# Substitutions in a nanobody against a Burkholderia Aha1-like protein

An arginine in a loop of the target offered a binder both a long side chain to lean against and a backbone available for hydrogen bonding. It belonged to a Burkholderia protein containing an Activator of Hsp90 ATPase homologue 1/2-like C-terminal domain, and the binder was a 123-residue nanobody. Every statement about binding here, like every structure, came from computation rather than measurement.

Target sequence: MADPAYVYVTYIASTPERVFDALTNAELTKEYWCRHRNASPDWKPGSRWEHQDYDDPRTVDLVGDVIENDSPSRLVISWRFPTGSEDTRVTFAVEPFMDDAVRLTVKHENLVPDSDMDRGIRMGWPVVLSSLKTLLETGRPLAMTARRWHGDVEKK

Starting nanobody: QVQLQESGGGLVQAGSSLRLACAATGSSLSEAEVGWYRQAPGKQRGMVAIIFLDGSTKYADSVKGRFTISRDNAKNTVYLQMNSLKPEDTATYYCHALWPIKDSGRHRVSTYWGQGTQVTVSS

Structure prediction before any mutation:
Amino acid sequence: MADPAYVYVTYIASTPERVFDALTNAELTKEYWCRHRNASPDWKPGSRWEHQDYDDPRTVDLVGDVIENDSPSRLVISWRFPTGSEDTRVTFAVEPFMDDAVRLTVKHENLVPDSDMDRGIRMGWPVVLSSLKTLLETGRPLAMTARRWHGDVEKK
Amino acid sequence: QVQLQESGGGLVQAGSSLRLACAATGSSLSEAEVGWYRQAPGKQRGMVAIIFLDGSTKYADSVKGRFTISRDNAKNTVYLQMNSLKPEDTATYYCHALWPIKDSGRHRVSTYWGQGTQVTVSS
């Protein structure tokens, strides 16, 4: 059975080390990823990772395991909602491009078509990764991803 | 506020059994995914057993057939029954619970860890 996949490719005026760091470094992800952190004890294969609210790390909306880490070239993680059993896979490939850029390829696999995950990542990856590029090239993210998602500020 | 308290750890001989308990205050564990994780010195914290909201369970391969996770909703407690203990099971065992955050459909959860309980298995 063929698995649906999503692929996003972007080119960033930066270095592989800076791009890779921006995927795992909470101080960077809070800037471009809607004030969230990607947290893992050590980002080594077998360790858990979580997508946490930056200011309240107990609030989590994605979890997974680190599958591969070949810094600064490649990171592979599993990716699921914390209460769901549907486990997807994300590959970040970070490649030097020409003399002065990086090609970042994000491949998201094992998506169930039209699931909440499928719709969410198709909306989210372009916005988040465009903001990552803007942050690394200009020092500032896009305004829309510099703050929490609109729904995250609802009253409890 | 939610608090998790682990108990039942100790020093035992290889081949012995122990039962760990994780009791919660401030929220009902019947509404949580609850797991046991362990960390030995110099190693990463790893999953041991999870009991999901629907009652299904998952175990690390190294403990299958020896450990059993269960719920007692009346006592608001989750247990880890550990049989046929080995020196390799020596670790600090942590209770982990997550609760769905109500509304919106954003799939967010609130997560909590206990303080850990030491299990030492001597040969």

Numbering ran sequentially along each chain, without an antibody scheme. The arginine was target R58, and in the binder's CDR3 loop, T111 paired backbones with it while V109 did the same with target V60. Each mutant was made from the best design so far, called the parent, and compared with it.

## E33N

Binder E33, in CDR1, only grazed target R80 and P82. The prediction for the binder was that E33N made it bind the target better, and this mutant became the parent. N33 held no steady contact, and binder Q44 lost a hydrogen bond to target S47, so the contacts did not explain the gain.

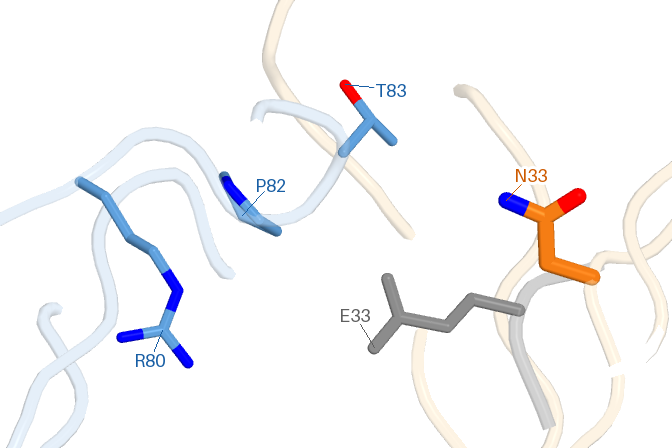
E33N is shown with target R80, P82 and T83, with the old side chain gray, the new one orange and target residues blue. Dashes in these pictures mark polar contacts in a single prediction; the text follows the consensus of the predictions, so the two can differ.

## G105H, R106P and T111S

In this parent, binder G105 and R106 had no lasting contacts, while T111 bonded to the backbone of target R58 and rested against V60. The model said these substitutions greatly weakened the interface. No reliable pose emerged. Replacing a flexible glycine and adding a rigid proline may have distorted CDR3, although no substitution was isolated.

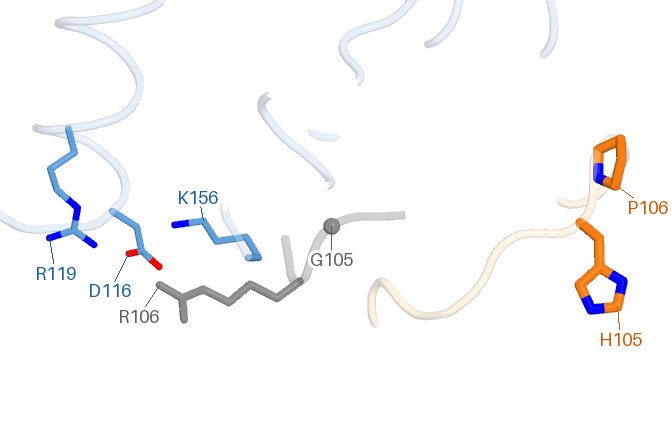
R106P and G105H are overlaid on the parent's pose, with target D116, R119 and K156.

## S110F

Binder S110 lightly touched target R58. There was reason to expect that S110F made binding weaker. The ring only brushed target D56, R58 and T59, although binder R108 gained a salt bridge with target D152. A large hydrophobic group probably suited this polar patch poorly.

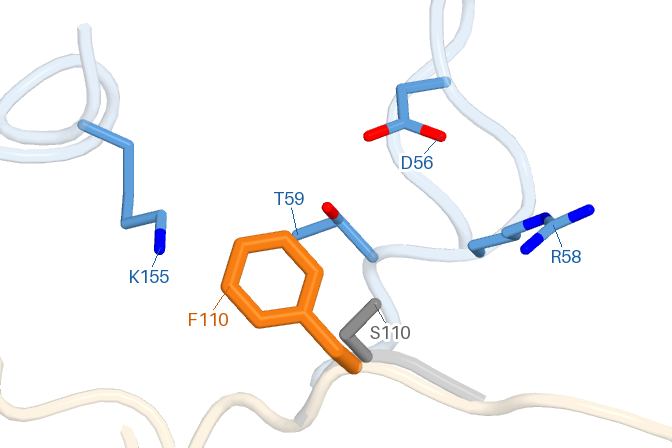
S110F is shown with target D56, R58, T59 and K155.

## R108Y, V109I and T111I

Binder R108 lay against target D61, while V109 and T111 paired with the target backbone and contacted its V60 side chain. With this mutant, binding was expected to fall far below the parent's. The complex could not be modelled confidently. Larger side chains may have crowded the paired backbones.

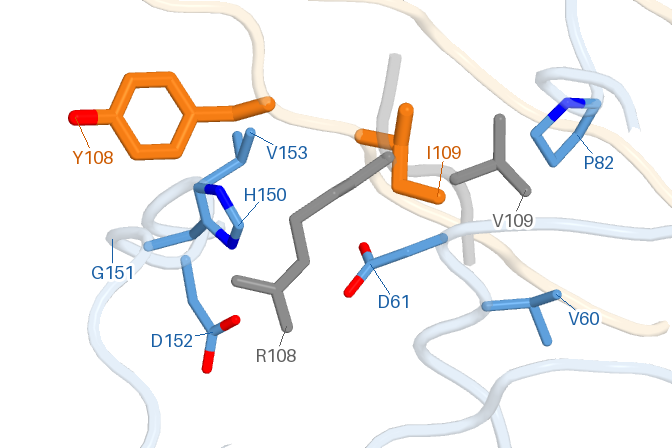
V109I and R108Y are shown with target residues including V60, D61, P82 and D152.

## S110W

Tryptophan replaced binder S110, which skimmed target R58. By prediction, S110W made the nanobody bind worse. W110 did settle against R58, so added contact alone was no guarantee of improvement. Together with S110F, this suggested that aromatic bulk cost more here than it returned.

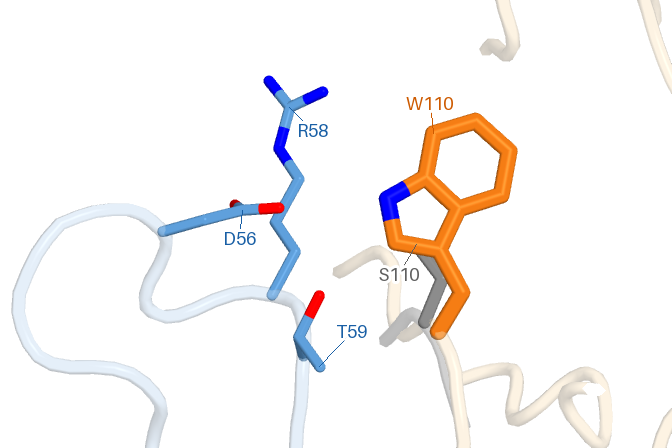
S110W is shown with target D56, R58 and T59.

## H107D

Binder H107 lay against target F81 and D116 and hydrogen-bonded to the latter. According to the model, H107D severely weakened the interface. No dependable pose remained. Aspartate presumably gave up the ring's contact with F81 while bringing a negative charge toward D116.

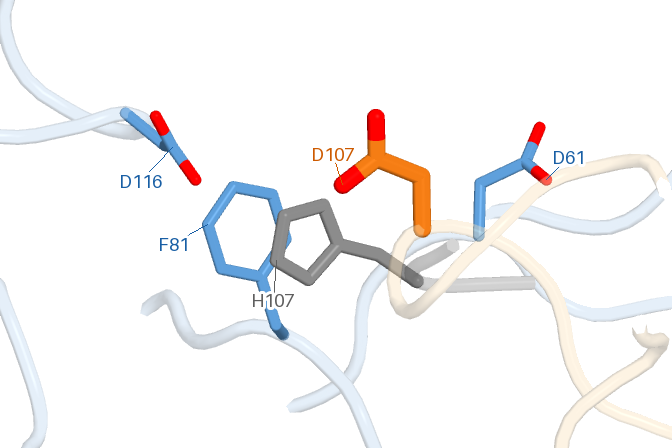
H107D is shown with target D61, F81 and D116.

## L98Y, V109K and S110W

Binder L98 and S110 grazed target T83 and R58, respectively, while V109 nestled against target V60 and P82. There were grounds to expect much weaker binding from this mutant. Its placement was uncertain. A lysine charge probably suited the nonpolar patch poorly, but S110W was already unfavorable alone, and L98Y could also have contributed.

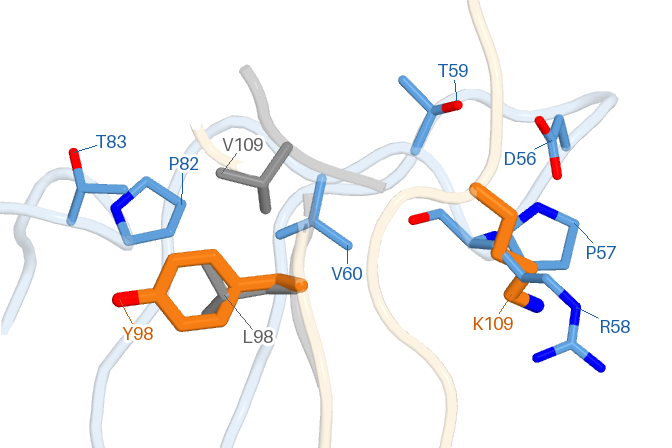
L98Y and V109K are overlaid on the parent's pose, with target residues including R58, V60, P82 and T83.

## I101L, D103V and Y112L

Binder I101 brushed target T59, binder D103 had no steady partner, and binder Y112 leaned on target R58. Once all three were replaced, binding was expected to decrease sharply relative to the parent. No trustworthy pose was found. Losing the tyrosine ring beside the arginine was one plausible cause, and an altered loop shape was another.

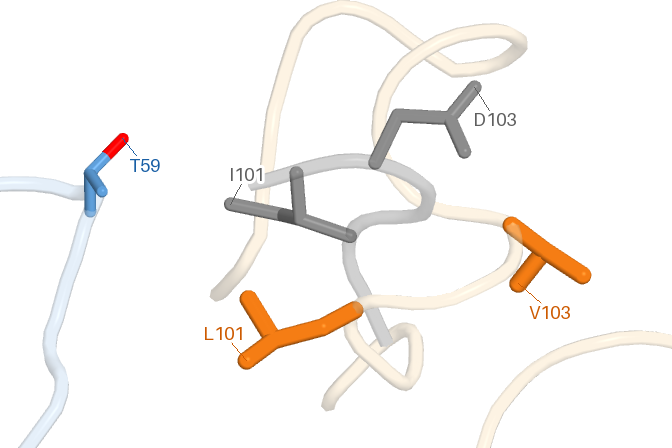
I101L and D103V are overlaid on the parent's pose, with target T59.

## W99V and S110T

Binder W99 made no sustained target contact, and S110 only just reached target R58. The computed verdict was that W99V with S110T made the nanobody bind far better, and both were carried forward.

T110 now rested against R58, while V99 still lacked a steady partner. Elsewhere, binder N33 gained a hydrogen bond to the backbone of target G84, and binder D54 gained one to target S85. Removing the bulky tryptophan may have let the loops settle closer, but neither substitution was tested alone.

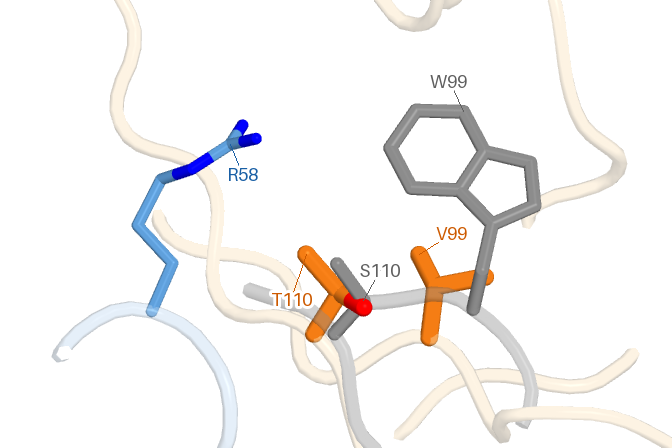
S110T and W99V are shown with target R58.

## K58H and R106S

Binder K58, in CDR2, formed salt bridges with target D65 and D87 despite the nearby positive charge of target R80. Binder R106 had no stable contact. The model indicated that this pair greatly weakened the interface, and it gave no reliable pose. Histidine, shorter and mostly neutral, probably could not maintain the salt bridges.

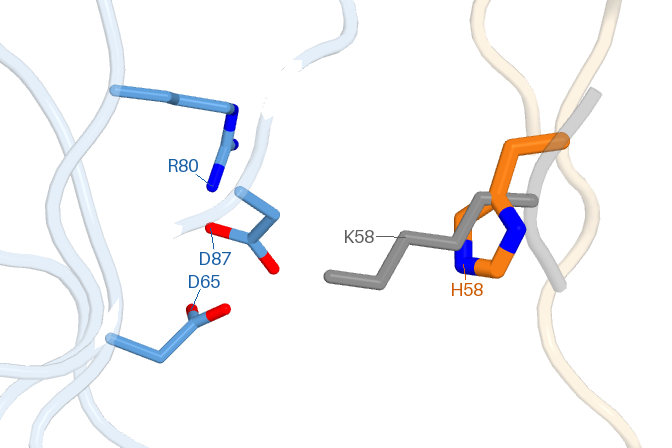
K58H is shown with target D65, R80 and D87.

## H107G

In the current parent, binder H107 contacted target F81 and hydrogen-bonded to T83 and D116. There was reason to expect that H107G made binding much weaker. Glycine merely skimmed target V60, D61, F81 and P82, and binder R108 lost its contact with D61. Since aspartate had also fared badly, the histidine's combination of ring and polar atoms appeared to matter.

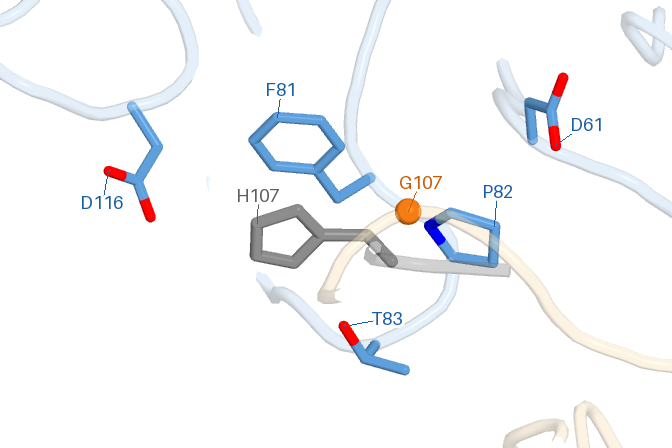
H107G is shown with target D61, F81, P82, T83 and D116.

## T110S and T111V

Binder T110 lay against target R58, while T111 bonded to that residue's backbone and contacted target V60. With both substitutions, binding was expected to stay about level, and the parent was retained.

S110 still contacted R58, V111 kept the backbone pairing and the V60 contact, and binder W113 came to rest on target R48. Valine resembles threonine in shape but has no hydroxyl, so that group seemed dispensable at position 111.

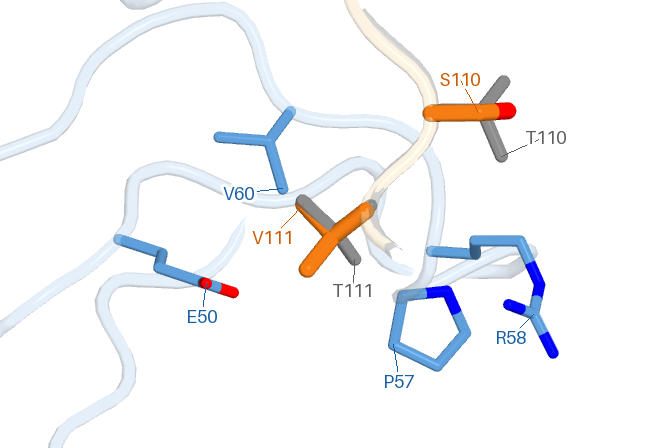
T111V and T110S are shown with target E50, P57, R58 and V60.

## N33H, S56L and K58N

Binder N33 hydrogen-bonded to the backbone of target P82 and G84, binder S56 grazed target S85, and binder K58 bridged to target D65 and D87. The prediction was that these substitutions made the nanobody bind far worse.

The pose shifted, leaving H33 against target T83, and L56 and N58 without steady partners. Binder R108 gained a salt bridge with target D61, but binder F52 and D54 lost their interactions with target S85, and V109 lost its packing against target V60. The damage probably reflected the loss of several polar anchors together.

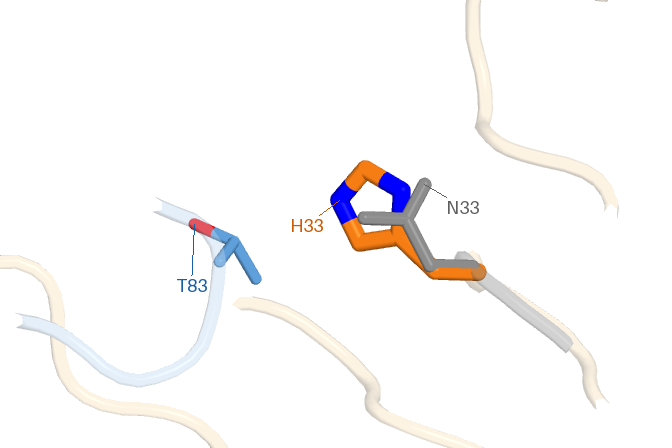
N33H is shown with target T83, with the parent overlaid on the mutant's pose.

## N33D and L98D

Binder N33 bonded to the target backbone at P82 and G84, and binder L98 rested on P82. The model said that the two aspartates greatly weakened the interface. No convincing pose resulted. Unlike asparagine, a charged aspartate side chain cannot donate hydrogen bonds to backbone carbonyls, which offered a possible explanation, though neither substitution was isolated.

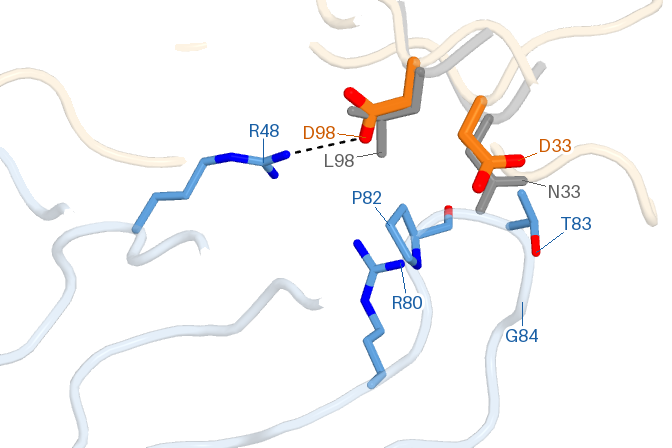
N33D and L98D are shown with target R48, R80, P82, T83 and G84.

## L53I, L98D and T111V

Binder L53 brushed target T83, binder L98 contacted target P82, and binder T111 engaged target R58 and V60. There was reason to expect stronger binding from this mutant, which became the parent.

I53 fitted against T83, and V111 preserved the backbone pairing. D98 kept the P82 contact and formed a salt bridge with target R48, which binder H96 now also touched and hydrogen-bonded. This network plausibly helped, although the credit could not be divided. The result also pointed toward N33D, or the two acids together, as the previous mutant's problem.

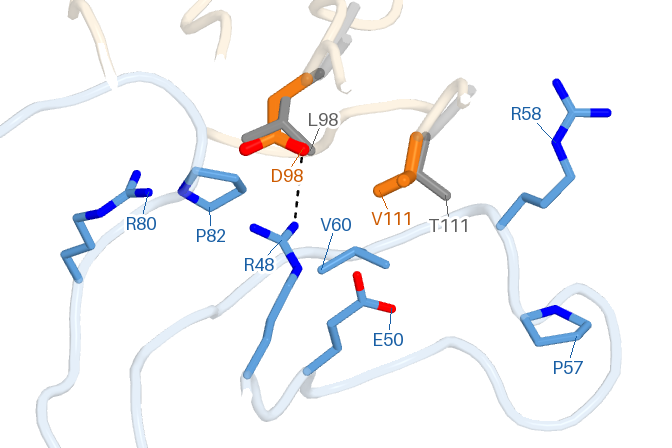
T111V and L98D are shown with target residues including R48, R58, V60 and P82.

## F52R, I53F and V111A

Binder F52 lay against target R80 and S85, I53 against target T83, and V111 against target V60. Once these substitutions were made, binding was expected to drop far below the parent's.

R52 put a positive charge near R80, F53 contacted target T83 and G84, and A111 kept its backbone bond but lost V60. Binder K58 lost its salt bridge to target D87, H96 lost its hydrogen bond to target R48, and D98 approached the like charge of target E50. Repulsion and lost contacts probably outweighed a new salt bridge between binder R108 and target D61.

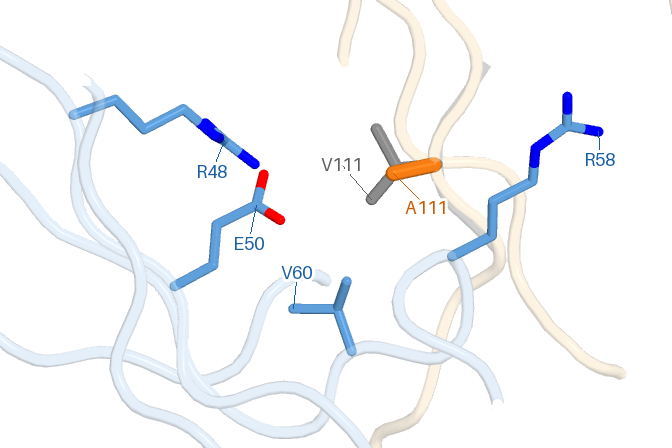
V111A is shown with target R48, E50, R58 and V60.

## The final design and what the target wanted

The best design carried E33N, L53I, L98D, W99V, S110T and T111V. It was predicted to bind far better than the starting nanobody, with a confidently modelled interface.

Final nanobody: QVQLQESGGGLVQAGSSLRLACAATGSSLSEANVGWYRQAPGKQRGMVAIIFIDGSTKYADSVKGRFTISRDNAKNTVYLQMNSLKPEDTATYYCHADVPIKDSGRHRVTVYWGQGTQVTVSS

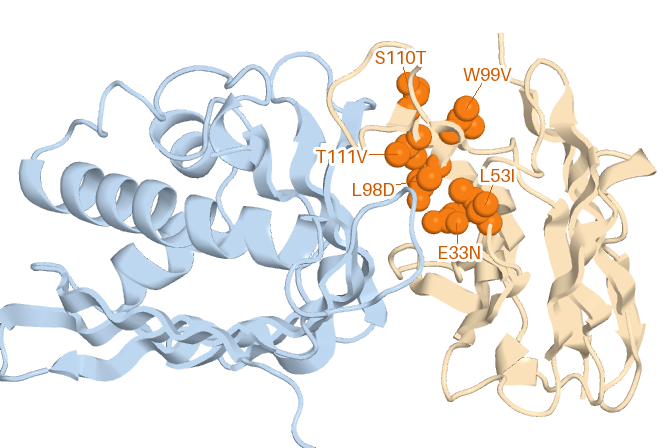
The final complex is shown with the target pale blue, the binder pale orange and the side chains that differ from the start as orange spheres.

The predictions favored a CDR3 that paired backbones with target R58 and V60, using valine at binder position 109 and valine or threonine at 111. Alongside these, they favored a small serine or threonine at 110 and histidine at 107, facing target F81, T83 and D116. Binder Y112 was retained against target R58.

Around the target's P82–S85 loop, the favored design combined hydrogen bonds from binder N33 and D54 with nonpolar contacts from F52, I53 and P100. It also matched charges, setting binder K58 against target D65 and D87, and binder D98, supported by H96 and Y37, against target R48.

The clearest things to avoid were aromatic bulk at binder position 110 and the loss of H107, both tested by single substitutions. With less certainty, because the changes came in groups, the predictions also disfavored positive charge at 52 or 109, alanine at 111, and replacement of N33 or K58.